A binder for this site on a bacterial regulatory protein had to meet several kinds of chemistry at once. The target's strands displayed tryptophans and a leucine, while its loops mixed positively charged arginines with aspartates and exposed backbone. Covering the nonpolar surface risked burying polar groups nearby, which is costly unless they find new partners.

Target sequence: MKRIPVDTTKLRILAAGQPAPATNPDGSPRLNRAGQALTNVPVLVLAEGGRPESVNVRVPSPVPPLGDLAPLRFTGLVAWHWTLDNGRSGVSLTAEAVHVDGAPKAASAGSR

Starting nanobody (VHH) sequence: EVQLVESGGGLVQAGGSLRLSCVASGIDLGDHVMAWYRQPPGNERDWVATIGDSITFYADSVKGRFTVSRDNAKNTLYLQMNSLEPEDTATYYCWDTDIEIWGQGTLVTVSS

Predicted complex (target, then binder):
């Protein structure tokens, strides 16, 4: 089972809750391979003609404040589908960074 | 299908050494953040060690005595345990941080 880059050109990804630290079973911070602490970012994924899906994306901390249903852009978004012997399956989503999509740099008109 | 299988547990005298193995299938172990946990009889699972890409972390109680490593060609995670003490008696579990699955465990008993 391979990690697959996600093509987001036909997807809308919206903030769907407060980002929260990802933790291990003992409550310690979950880390990526480089040793960076991770944050769970809850999102809604809207595909063209498809049903909305609610998932978490894990991203290195810190994550900027995200407004409710803010449109998001992820850098390096990848997906991995996995299946266990007992028939349980899931999709893990990770990214290198997250940003509010369409936020103007300094344009007052774009901030409405 | 993803599976983690631990082995190498057994009975060992205090001061002895033991090497545990965790063989992974269905994943490339080198792409994941892996950890060892242990559960002493009648107690909760305690964190032991974590390995990322080139970074390792250890619980204070095992620093200098235990070494986590992996062999990506064999898709195997190792825990080298030296200077074993009776307090190290536990079932040892392999944990995949990325997909949040446990192995079945291997029992280590350290006698005085």
């Amino acid at each position: 089972m391979k990690r697959i880059p996600v093509d987001t050109t036909k997807l809308r990804i919206l903030a769907a809750g407060q980002p929260a630290p990802a933790t291990n079973p003992d409550g310690s911070p979950r880390l990526n391979r480089a040793g960076q602490a991770l944050t769970n970012v809850p999102v809604l994924v809207l595909a063209e003609g498809g049903r909305p899906e609610s998932v978490n994306v894990r991203v290195p901390s810190p994550v900027p404040p995200l407004g409710d249903l803010a449109p998001l852009r992820f850098t390096g978004l990848v997906a991995w589908h996995w299946t266990l012997d007992n028939g349980r399956s899931g999709v893990s989503l990770t990214a290198e960074a997250v940003h509010v999509d369409g936020a103007p740099k300094a344009a007052s008109a774009g901030s409405r | 299908e993803v599976q983690l299988v631990e082995s190498g547990g057994g009975l060992v005298q205090a001061g002895g050494s033991l090497r545990l193995s965790c063989v992974a299938s269905g994943i490339d172990l080198g792409d994941h953040v892996m950890a060892w946990y242990r559960q002493p009889p009648g107690n909760e699972r305690d964190w032991v060690a974590t390995i990322g890409d080139s970074i390792t972390f250890y619980a204070d109680s095992v620093k200098g005595r235990f070494t986590v490593s992996r062999d990506n060609a064999k898709n195997t995670l190792y825990l080298q345990m030296n200077s074993l003490e009776p307090e190290d008696t536990a079932t040892y579990y392999c944990w995949d941080t990325d997909i949040e699955i446990w192995g079945q465990g291997t029992l280590v008993t350290v006698s005085s």

All structures and binding outcomes here were computed, with no experimental measurement behind them. Residues are numbered sequentially along each chain, not by an antibody scheme.

## G30Y+I99M

Between the starting design and the G30Y+I99M mutant, the better predicted binder was the starting design. In the binder's CDR1, G30 had made a backbone hydrogen bond to target R33, and in CDR3, I99 had rested against target W80 and W82. The mutant could not be placed reliably on the target, so there were no new contacts to inspect. Neither swap could be blamed alone, and both were dropped.

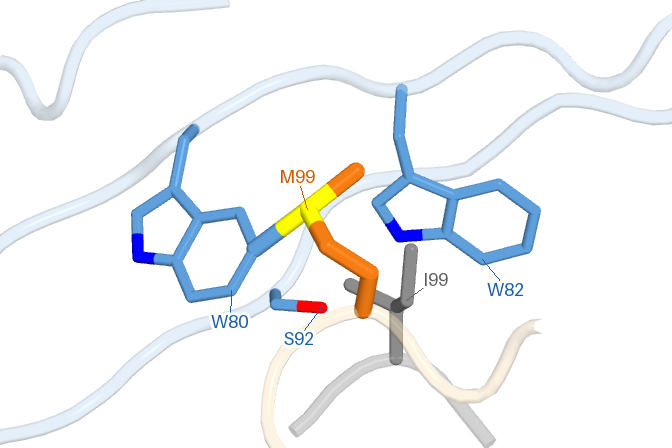
The I99M swap beside target W80, W82 and S92, with the old side chain in gray, the new one in orange and target residues in blue. These views use one predicted model apiece and draw its polar contacts as dashes; the text follows the consensus of the predictions, so the two can differ.

## D98W

For D98W, predicted affinity showed a steep decline from the starting design. In CDR3, binder D98 had formed a salt bridge with target R3 and a backbone hydrogen bond to target R58. With tryptophan there, no trustworthy complex emerged. A bulky, neutral ring probably made a poor substitute for a carboxylate among these arginines, and the aspartate stayed.

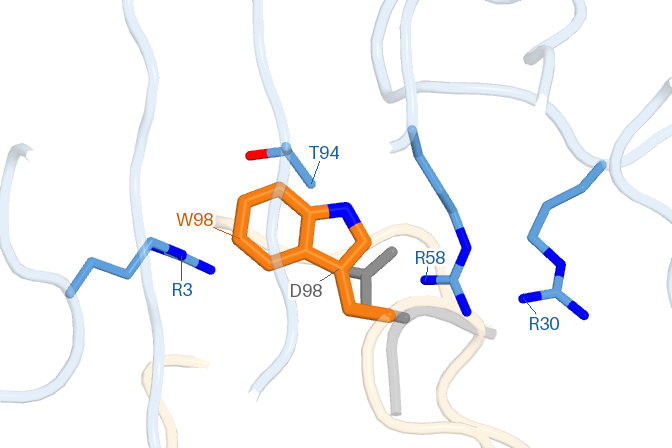
The D98W swap with target R3, R30, R58 and T94.

## F57K

With F57K, modelled affinity was raised relative to the starting design. The CDR2 phenylalanine had lain against target L31, and lysine kept that contact, as its long hydrocarbon stem allows. Nearby, binder I55 gained contacts with target L31 and G35. The benefit may therefore have come from a closer fit of the surrounding loop, since the new charge found no salt-bridge partner on the target. F57K was carried forward.

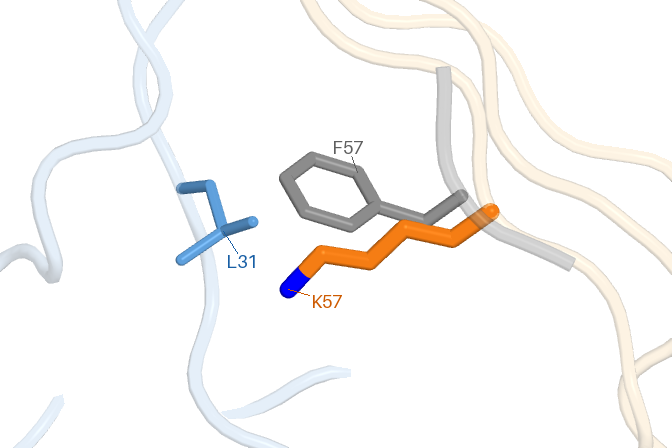
The F57K swap next to target L31.

## D53N

Under D53N, predicted binding was severely impaired compared with the best design so far. In CDR2, binder D53 had lain against target R33, holding it through both a salt bridge and a hydrogen bond between backbones. The mutant yielded no dependable binding arrangement. Asparagine has nearly the shape of aspartate but lacks its charge, which suggested that the charge mattered here. D53 was retained.

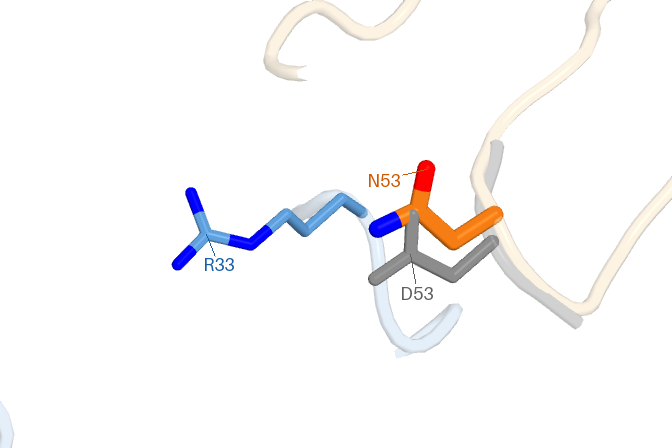
The D53N swap next to target R33.

## I101Y

Of the best design so far and its I101Y mutant, the mutant was expected to bind better. The CDR3 isoleucine had touched target L84. Tyrosine preserved that contact and added a hydrogen bond to target D85, while binder V2 gained a backbone pairing with the same aspartate. A ring tipped with a hydroxyl seemed well suited to a spot where a nonpolar residue adjoined an acidic one. I101Y joined F57K.

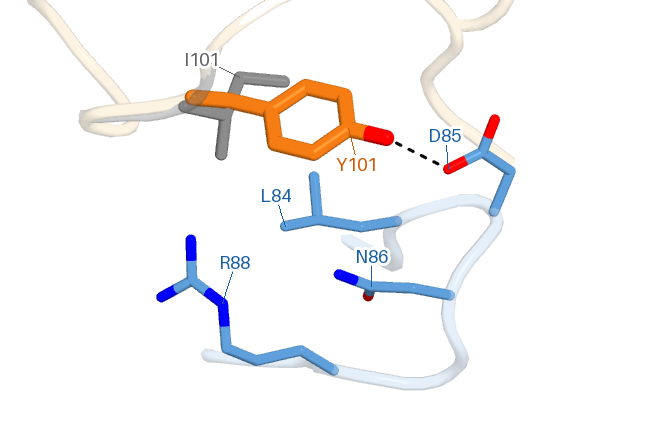
The I101Y swap with target L84, D85, N86 and R88.

## D31I

The affinity prediction for D31I showed no real departure from the best design so far. In CDR1, binder D31 had formed a salt bridge with target R33. Isoleucine leaned against that arginine instead, and binder V2 picked up a contact with target T83. Either this salt bridge contributed little or the new contacts made up for it. With no clear gain, the swap was not kept.

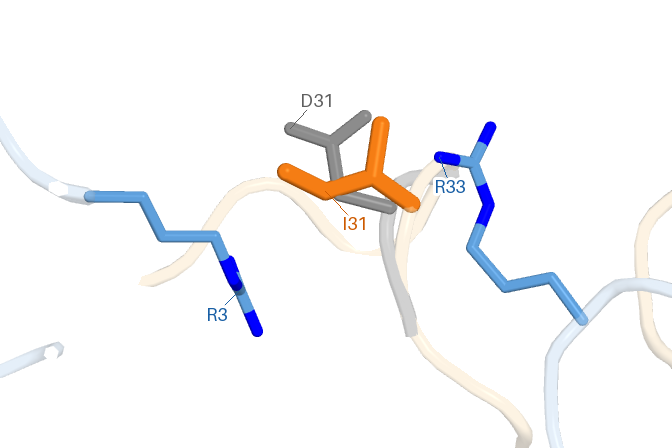
The D31I swap with target R3 and R33.

## S54D+I55Y

S54D+I55Y, a pair of swaps in CDR2, raised computed affinity above that of the best design so far. Binder S54 had hydrogen-bonded to the backbone of target A34, whereas the new aspartate only grazed target R33. Binder Y55 kept the isoleucine's contacts with target L31 and G35, extended them to A34, and hydrogen-bonded to the backbone of target N32.

The contacts pointed toward tyrosine, which can cover a loop while satisfying a backbone polar group, but this mutant did not separate the swaps. Both were carried forward.

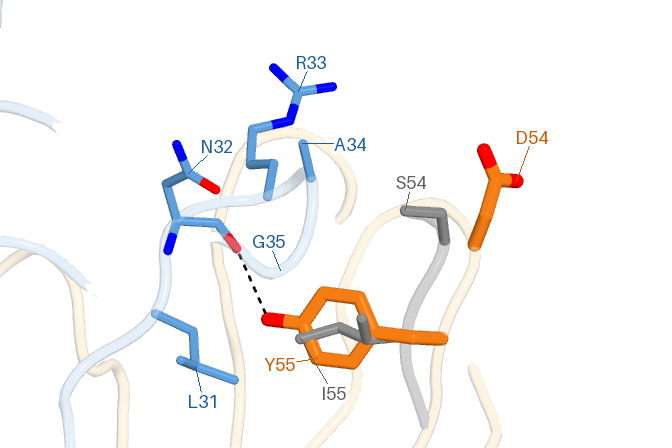
The S54D+I55Y swaps along the target loop from L31 to G35.

## V33W

Under V33W, modelled binding was greatly impaired relative to the best design so far. The binder's CDR1 valine had nestled against target N32 and R33, and the mutant gave no credible docked structure. Tryptophan was plausibly too large for the space beside this loop, although no clash could be confirmed. Valine stayed.

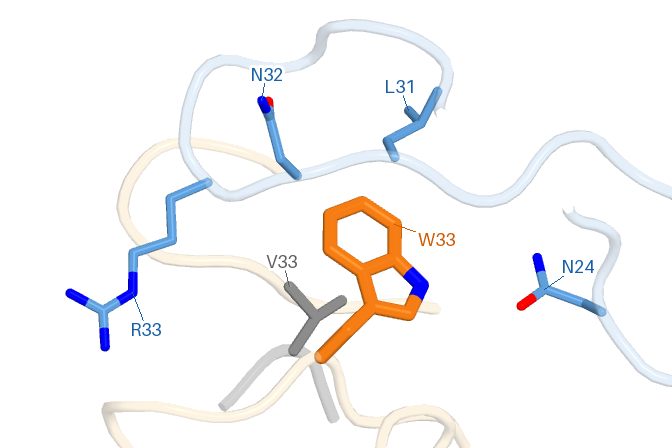
The V33W swap with target N24, L31, N32 and R33.

## V33Q

Between V33Q and the best design so far, the prediction favored the existing design. Glutamine hydrogen-bonded to the backbone of target L31 and N32, and touched target L31 and R33. Elsewhere, binder Y55 gained contact with target R33, and binder T97 with target R30. However, binder H32 lost a hydrogen bond to target R3, and binder W47 lost contact with target D26.

The longer side chain may have won its local bonds at the expense of the wider fit. The swap was discarded.

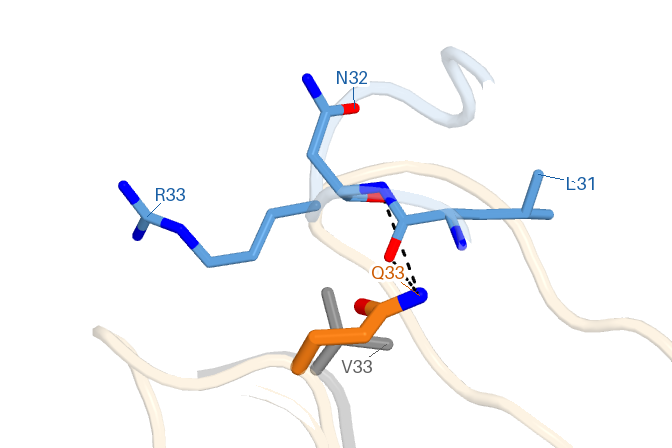
The V33Q swap with target L31, N32 and R33.

## Y101R

For Y101R, expected affinity declined from the best design so far. Arginine formed a salt bridge with target D85 in place of the tyrosine's hydrogen bond, but gave up the contact with target L84. The bond from binder H32 to target R3 also disappeared. Pairing charges apparently did not repay these losses, perhaps because water competes well for charged groups. Y101 remained.

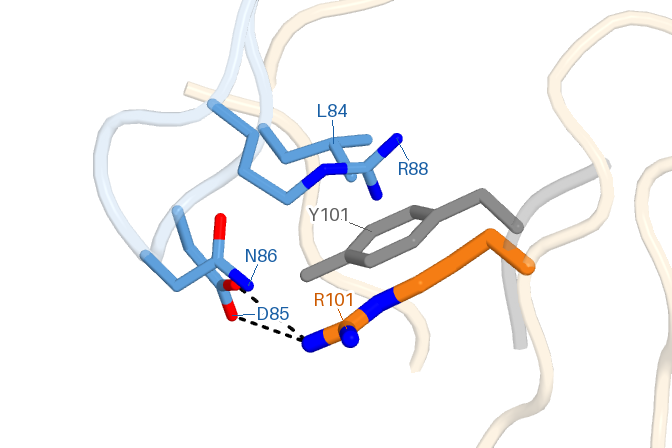
The Y101R swap with target L84, D85, N86 and R88.

## H32I

With H32I, predicted affinity was lowered relative to the best design so far. The CDR1 histidine had both touched target W80 and hydrogen-bonded to target R3, and isoleucine kept only the tryptophan contact. Binder D31 also lost its salt bridge with target R33, and binder D98 its backbone hydrogen bond to target R30. Histidine's polar ring seemed the better match for this boundary between aromatic and charged surface, and it stayed.

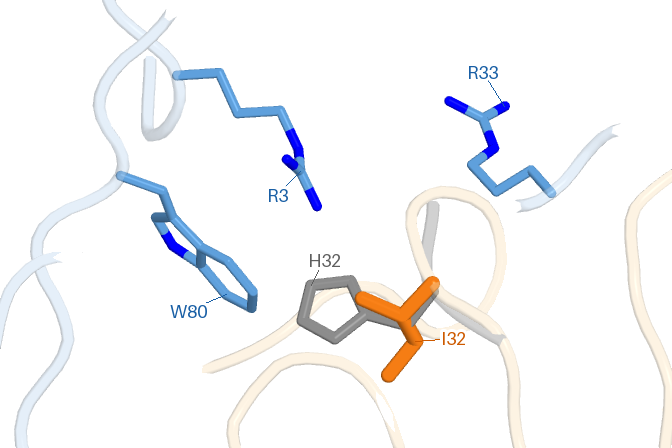
The H32I swap with target R3, R33 and W80.

## Y55G

Under Y55G, computed binding fell far below that of the best design so far. Glycine made no lasting contact where the CDR2 tyrosine had covered target L31, A34 and G35 and bonded to the backbone of N32. Binder D54 gained a backbone pairing with target R33 and a contact with target A34, and binder Q3 gained a hydrogen bond to target D85, but these did not compensate. This single swap supported a substantial role for Y55, though glycine's flexibility may have added to the loss. Tyrosine was retained.

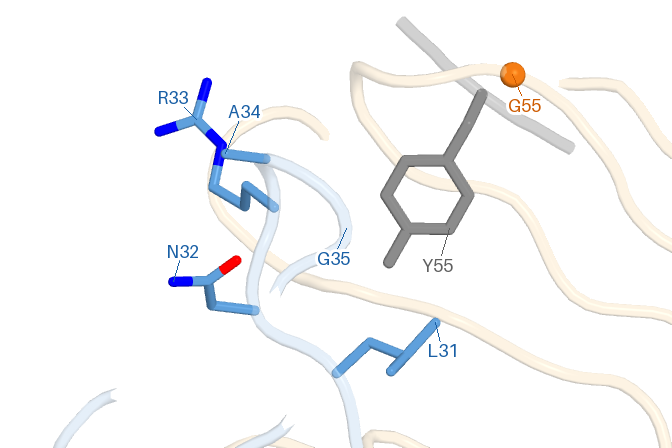
The Y55G swap along the target loop from L31 to G35.

## V33Y+D53Y

Of V33Y+D53Y and the best design so far, the latter was by far the better predicted binder. Binder Y33 reached target N24 and R30 and hydrogen-bonded to the backbone of target L31. Binder Y53 lay against target N32 and R33, without the aspartate's salt bridge or backbone pairing.

The nanobody shifted on the target. Its D98 gained a salt bridge with target R58, but its Y37 let go of target D26 and its Y55 lost the hydrogen bond to target N32. Added bulk and lost charge were both plausible causes, in line with the single swaps at these positions. Neither swap was kept.

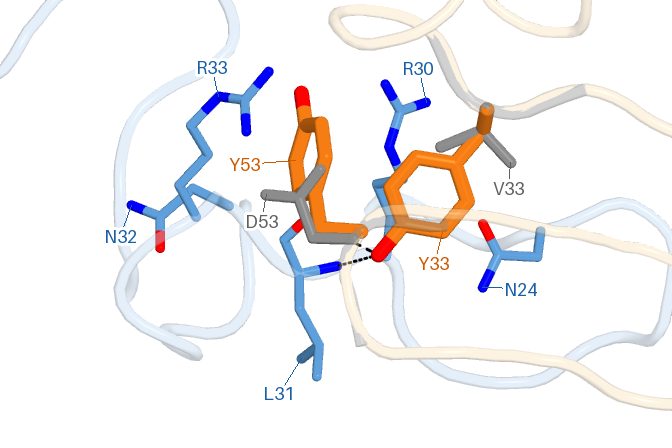
The V33Y+D53Y swaps with target N24, R30, L31, N32 and R33, with the old binder overlaid on the new pose.

## D98E+I99T

For D98E+I99T, modelled affinity improved over the best design so far. In CDR3, glutamate kept the salt bridge with target R3. It gave up the aspartate's backbone hydrogen bonds to target R30 and R58, but touched target W80 and S92 and hydrogen-bonded to the serine. Threonine maintained the isoleucine's contacts with target W80 and W82 and added L84, while binder W95 gained contact with target N24.

The longer acid probably extended its reach without sacrificing charge, and threonine preserved a branched shape beside the tryptophans. The credit could not be divided, and both swaps were carried forward.

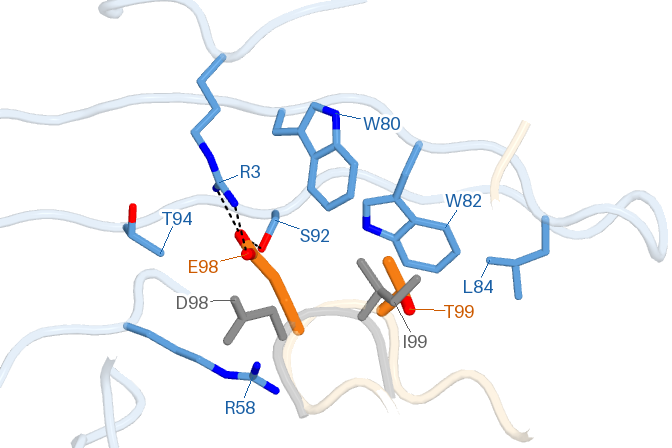
The D98E+I99T swaps with target R3, R58, W80, W82, L84 and S92.

## D28P+Y55E

With D28P+Y55E, expected affinity was sharply lowered relative to the best design so far. Binder position 28, in CDR1, had no persistent contact with the target as either aspartate or proline. At binder position 55, glutamate merely brushed target A34 and G35, losing the tyrosine's broad contact and hydrogen bond. That loss echoed Y55G, although proline could also have altered the shape of CDR1. Both swaps were dropped.

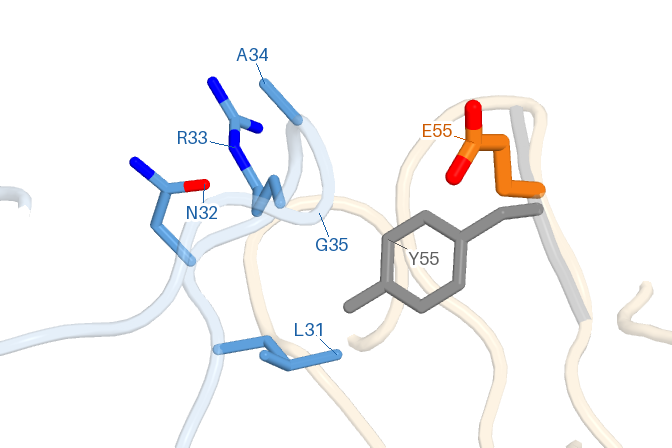
The Y55E swap along the target loop from L31 to G35.

## E98K

Under E98K, predicted binding was heavily impaired compared with the best design so far. Lysine still touched target W80, but it lost the contacts with target S92 and put a positive charge near target R3, where there had been a salt bridge. Attraction had probably become repulsion. Together with D98W, this argued for an acid at binder position 98, and glutamate stayed.

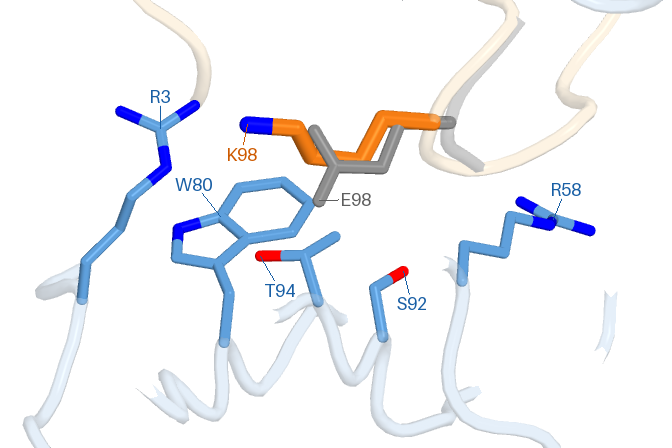
The E98K swap with target R3, R58, W80, S92 and T94.

## What the predictions favored

The best design overall carried S54D+I55Y+F57K+D98E+I99T+Y101 in place of I101, and was predicted to bind far better than the start, with a confidently modelled interface.

Final sequence: EVQLVESGGGLVQAGGSLRLSCVASGIDLGDHVMAWYRQPPGNERDWVATIGDDYTKYADSVKGRFTVSRDNAKNTLYLQMNSLEPEDTATYYCWDTETEYWGQGTLVTVSS

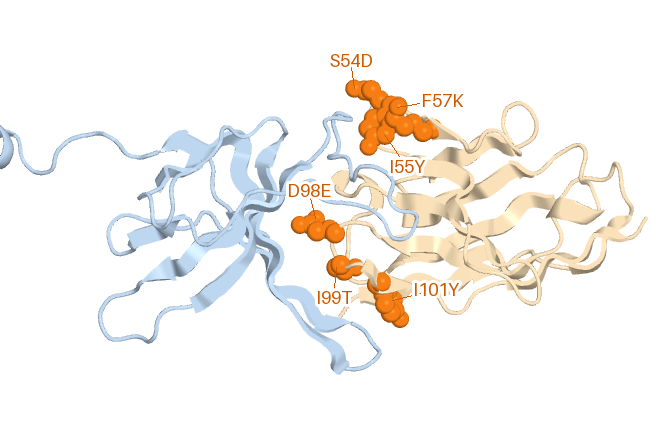
The whole final complex, with the target in pale blue, the binder in pale orange and the side chains that differ from the start as orange spheres.

The predictions favored acids facing particular target arginines: binder D53 at target R33, and an acid at binder position 98 against target R3. Not every salt bridge counted equally, since binder D31 could become isoleucine with little change. They also favored tyrosines where nonpolar contact and a hydrogen bond were available together, with binder Y55 across the target loop from L31 to G35 and binder Y101 at target L84 and D85.

Around these positions, the preferred binder had a compact valine at 33, a polar histidine ring at 32 and lysine at 57. Its T99, against target W80 and W82, and its D54 each arrived with another swap, so their separate worth remained unknown.

The changes to avoid were removing the binder's negative charge at 53, removing or reversing it at 98, enlarging the side chain at 33, and giving up the rings at 32, 55 or 101. New hydrogen bonds and salt bridges did not ensure better predicted binding when they came at the cost of the surrounding fit.